Mutations in a minibinder against a bacterial DUF3347 domain-containing protein

The target is a bacterial DUF3347 domain-containing protein with the sequence: MKKIFFMIALITAIFTQSGFAQQKNDQPAALLLSYYSIKDALIADNAKLAAVKAAEFVKTLNGGDYKTIDAAQQKTLTENAGKIAASNELKSQRDYFAVLSTHIIALAKTSRLSAEPVYELYCPMKKSSWLSNKQAIRNPYFGSSMLTCGKVSETIK

The starting minibinder has the sequence: GEEEESEEDEEEELREELEDDLYIIGELERSMRRKSARLRELAKLGEDGAEEAAKIRKQLRDHREFYKEYKADVAELRRRLQ

All structures and binding outcomes described here are computed predictions, and none has been tested by experiment.

The first variant, Lys55→Gly in the binder's second helix, comes out behind the starting design in the prediction. Lys55 forms a salt bridge with target Asp45 and a hydrogen bond to target Ser144, whereas glycine makes no lasting contact. Losing these interactions probably explains the result, although glycine may also loosen the helix.

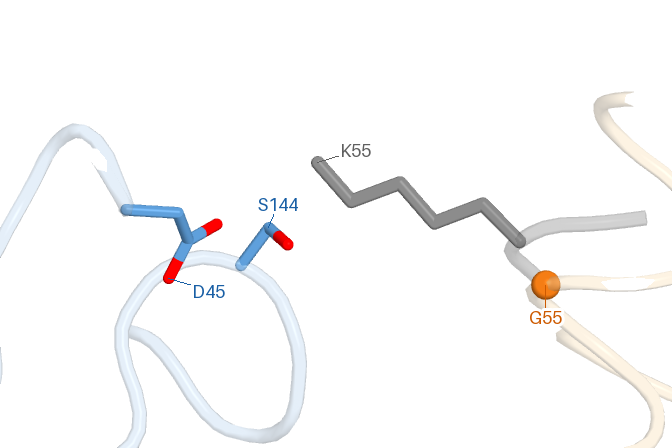
Lys55→Gly beside target Asp45 and Ser144, with the old side chain in gray, the new one in orange and target residues in blue. Throughout, dashed lines are the polar contacts of just the one model drawn; the text goes by what most predictions agree on, which may be fewer bonds.

With His63→Asn, also in the second helix, predicted affinity increases. Histidine lies against target Ser145 and Met146 and hydrogen-bonds to the Ser145 backbone. Asparagine gives up the packing but keeps the backbone bond and adds further hydrogen bonding to Ser145, while binder Phe66 gains contact with target Phe142. A compact amide seems to suit this polar stretch of loop better than a ring, and the variant becomes the incumbent, the best design so far.

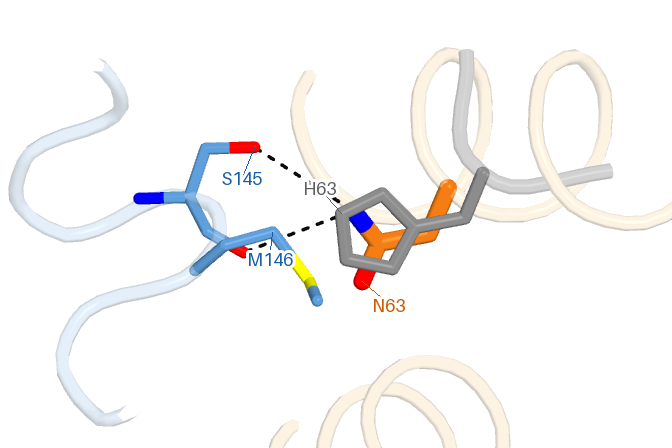
His63→Asn with target Ser145 and Met146.

Asp20→Met, in the first helix, falls far behind in the prediction. Asp20 rests against target Pro124 and, in the starting design, also pairs with target Lys151. With methionine the binder cannot be placed reliably, so there are no new contacts to interpret. A short acidic side chain plausibly fits beside that lysine better than a long nonpolar one.

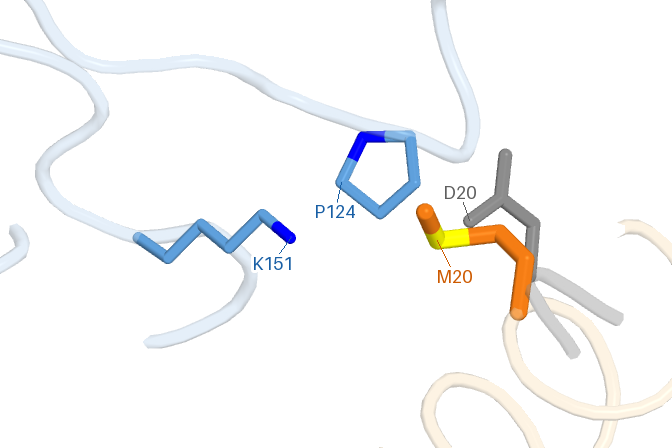
Asp20→Met with target Pro124 and Lys151.

Predicted binding is also much weaker for Leu28→Met. In the incumbent, this first-helix leucine sits against target Met146, but the variant yields no trustworthy model of the complex. Both residues are hydrophobic, so the branched shape of leucine may matter, though the contacts do not explain so large a loss.

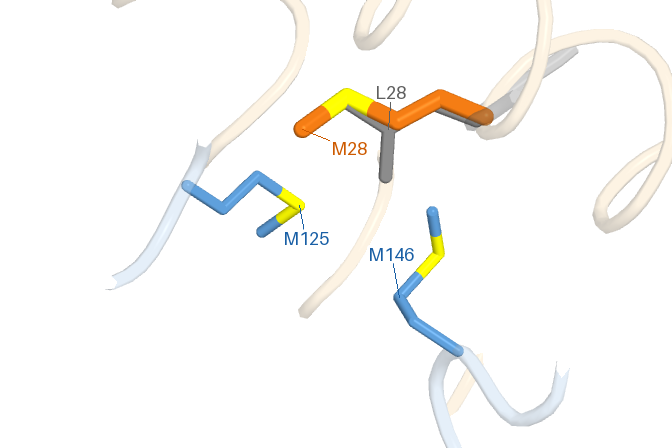
Leu28→Met with target Met125 and Met146.

The double mutation Tyr23→Ile/Phe66→Met underperforms in silico. Tyr23, in the first helix, touches target Pro124 and hydrogen-bonds to the Gly150 backbone; isoleucine lies against Pro124, Gly150 and Lys151 without that bond. Met66 keeps the phenylalanine's contact with target Met125 but loses Phe142. Elsewhere, binder Glu19 gains a salt bridge to target Lys151, and binder Glu27 reaches target Met146 and the Leu147 backbone. However, binder Gln59 and Asn63 lose their hydrogen bonds to target Ser144 and the Ser145 backbone, respectively. Gains on the first helix apparently fail to offset losses on the second, and neither mutation can be blamed alone.

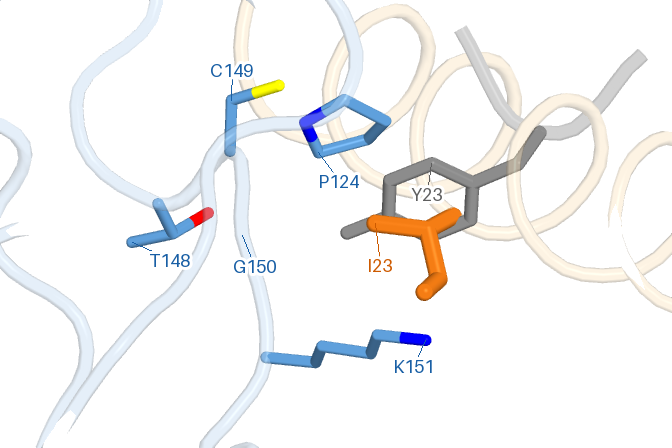
Tyr23→Ile with target Pro124, Thr148, Cys149, Gly150 and Lys151.

For Phe66→Gly alone, the predicted effect is negative. The ring's contacts with target Met125 and Phe142 vanish, as does the bond from binder Asn63 to the target's Ser145 backbone. This suggests that a bulky side chain here both covers a hydrophobic patch and steadies the polar contacts one helical turn away.

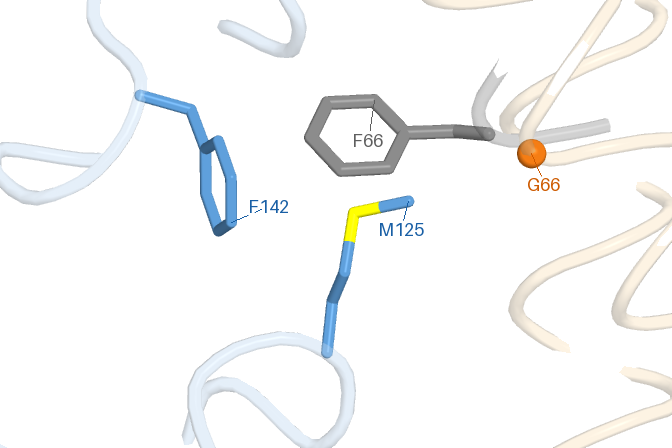
Phe66→Gly with target Met125 and Phe142.

Predicted affinity decreases sharply with Ile24→Glu. The first-helix isoleucine nestles against target Pro124 and Met125, and its replacement leaves the binder's position uncertain. The likely cause is the cost of stripping water from a carboxylate to set it against nonpolar side chains that offer no compensating charge.

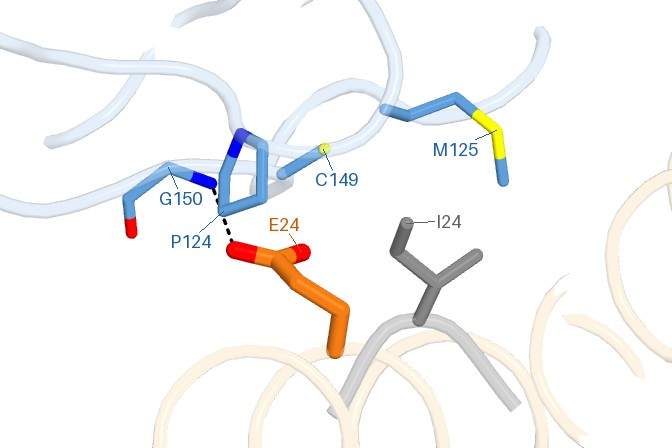
Ile24→Glu with target Pro124, Met125, Cys149 and Gly150.

Tyr23→Arg/Phe66→Tyr underperforms by a wide margin in silico. Arg23 loses the tyrosine's contacts with target Pro124 and Gly150 and brings a positive charge close to target Lys151. Tyr66 still touches target Met125 and Phe142, as phenylalanine does. Repulsion and lost packing at position 23 are the more evident explanation, but a cost from the new hydroxyl at position 66 cannot be excluded.

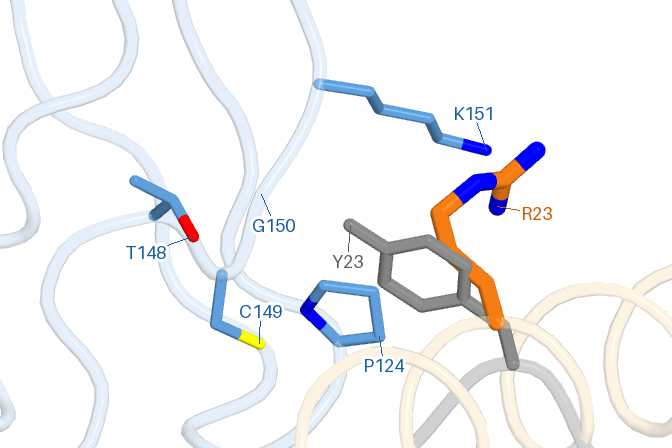
Tyr23→Arg with target Pro124, Thr148, Cys149, Gly150 and Lys151.

Gln59→Asn, in the second helix, comes out ahead in the prediction and becomes the incumbent, retaining Asn63. Both amides hydrogen-bond to target Ser144 and lie against Ser145, so the contacts do not account for the gain. The shorter side chain may simply give up less freedom in making the same interactions.

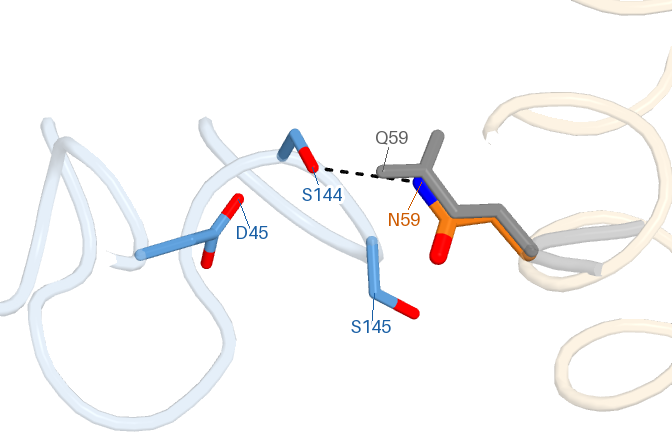
Gln59→Asn with target Asp45, Ser144 and Ser145.

Predicted binding is stronger with Ile24→Val/Phe66→Trp. Valine preserves the isoleucine's contacts with target Pro124 and Met125, while tryptophan keeps Met125 and Phe142 and extends to Ser145 and Met146. Binder Arg34 gains a hydrogen bond to target Thr148, although binder Ser31 loses its bond to the target's Ser145 backbone and Asn63 keeps only its backbone bond to that serine. The broader reach of the indole ring is a plausible source of the gain, but neither mutation is tested alone. Both are carried forward in the new incumbent.

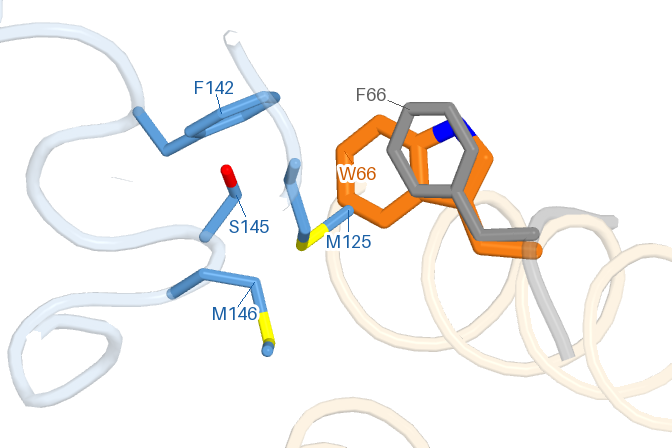
Phe66→Trp with target Met125, Phe142, Ser145 and Met146.

Tyr23→Phe leaves predicted affinity essentially unchanged, and the incumbent keeps its tyrosine. Removing the hydroxyl removes the hydrogen bond to the target's Gly150 backbone, but the ring lies against Pro124, Gly150 and Lys151. That bond therefore appears dispensable when an aromatic ring still covers the site.

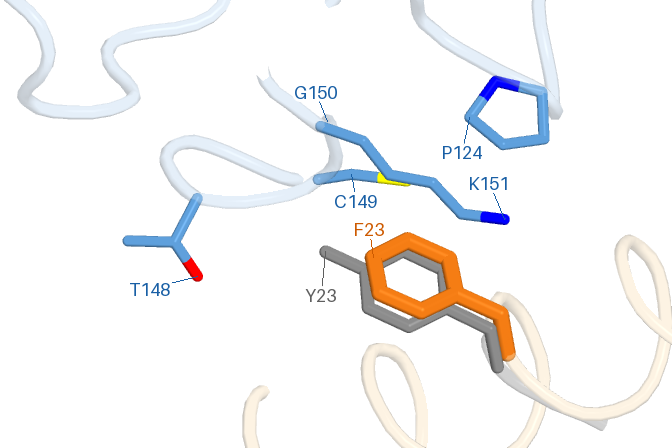
Tyr23→Phe with target Pro124, Thr148, Cys149, Gly150 and Lys151.

Arg15→Ala comes out level in the prediction and is not adopted. Neither side chain at this first-helix position engages the target steadily, which fits the indifference to losing both bulk and charge.

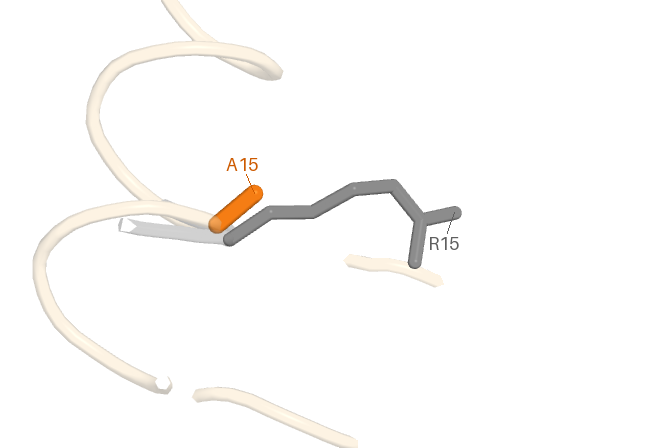
Arg15→Ala, with no target residue near enough to be drawn.

The predicted effect of Ile56→Leu is likewise neutral, so isoleucine stays. Although this position adjoins binder Lys55 in the second helix, neither isomer makes a persistent contact with the target.

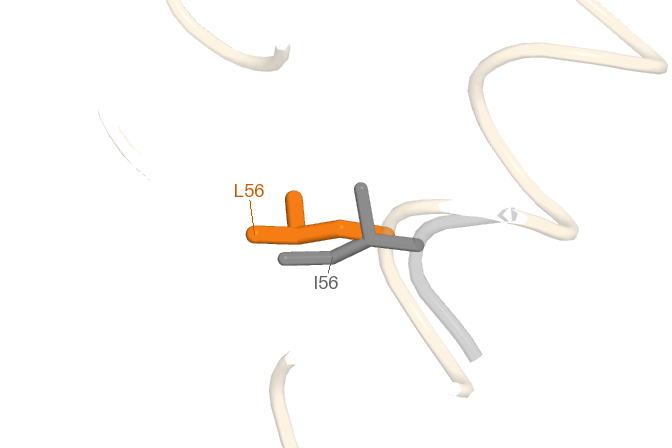
Ile56→Leu, with no target residue within drawing range.

With Tyr70→His, predicted affinity decreases. Both rings touch target Met125 from the second helix, so no lost contact explains the drop. The smaller, more polar imidazole may cover the methionine less effectively.

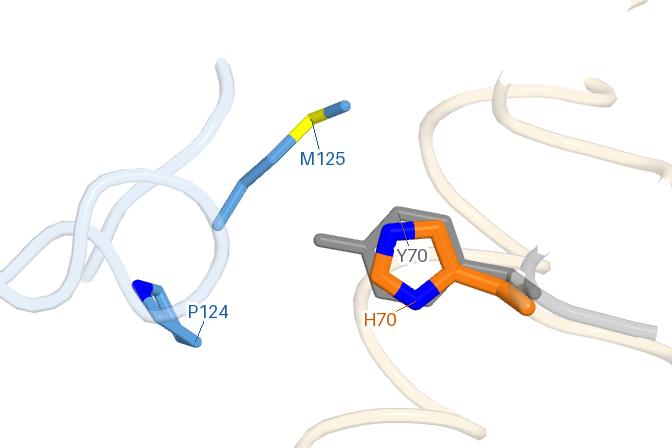
Tyr70→His with target Pro124 and Met125.

Glu27→Arg/Asn59→His comes out behind in the prediction. In the incumbent, first-helix Glu27 hydrogen-bonds to target Thr148 and rests against Cys149; arginine keeps the bond but loses Cys149. His59 touches target Ser144 and Ser145 without the asparagine's hydrogen bond to Ser144. Binder Arg34 also loses its bond to target Thr148, perhaps because another positive charge is now nearby. Either mutation, or both, could be responsible.

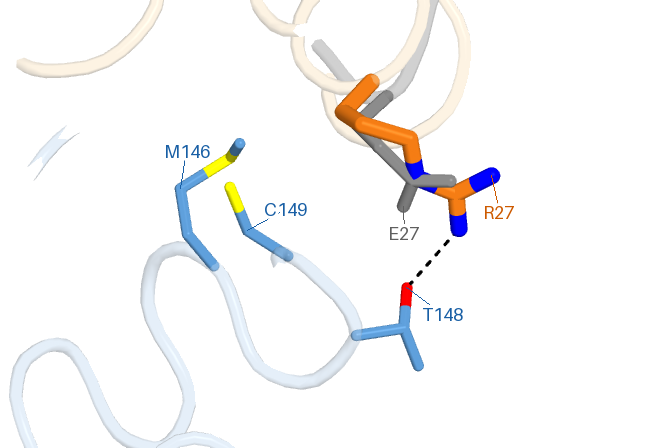
Glu27→Arg with target Met146, Thr148 and Cys149.

Glu16→Lys performs about as well as the incumbent in silico and is not retained. Neither residue at this first-helix position holds a contact with the target, so the charge reversal presumably has little to act on.

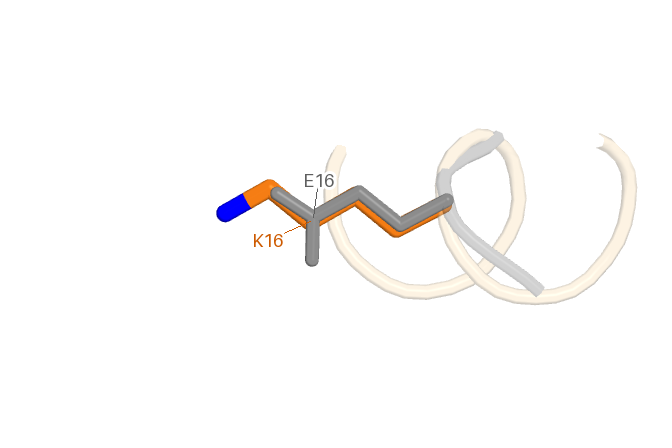
Glu16→Lys, with no target residue close enough to appear.

The best design overall carries Ile24→Val/Gln59→Asn/His63→Asn/Phe66→Trp. Its predicted binding is much stronger than that of the starting design, and its interface is modelled with confidence. Its sequence is: GEEEESEEDEEEELREELEDDLYVIGELERSMRRKSARLRELAKLGEDGAEEAAKIRKNLRDNREWYKEYKADVAELRRRLQ

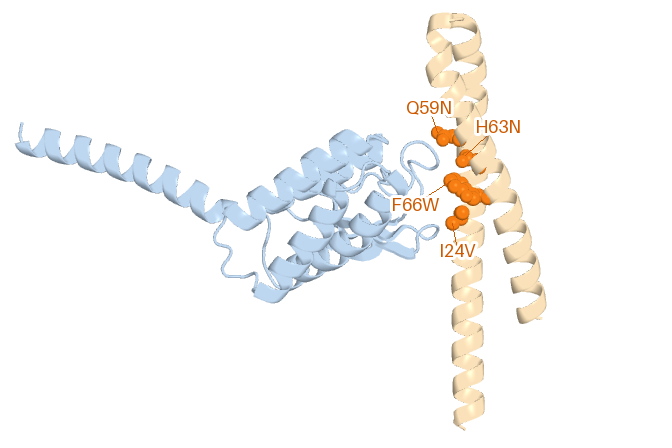
The final complex, with the target in pale blue, the binder in pale orange and the side chains that differ from the start as orange spheres.

Against this target, the predictions favor a binder that covers the nonpolar surface of target Pro124, Met125, Phe142 and Met146. In the binder, this means a branched hydrophobic residue at position 24, leucine at 28, a large aromatic residue at 66 (tryptophan, alongside Val24, in the best design), tyrosine or phenylalanine at 23, and tyrosine at 70. Around that core, they favor short amides at binder positions 59 and 63 to hydrogen-bond with target Ser144 and Ser145, and complementary charges, with binder Asp20 facing target Lys151 and binder Lys55 facing target Asp45. Binder Glu27 and Arg34 at target Thr148, and binder Lys35 at the target's Ser144 and Ser145 backbone, complete the modelled interface, though none is tested alone.

The predictions disfavor an acidic residue at binder position 24, methionine at 20 or 28, glycine at 55 or 66, and histidine at 63 or 70. Paired mutations also suggest, less certainly, avoiding arginine at 23, where it approaches target Lys151, as well as arginine at 27 and histidine at 59. Binder positions 15, 16 and 56 make no sustained contact with the target and tolerate the mutations tried without predicted gain or loss.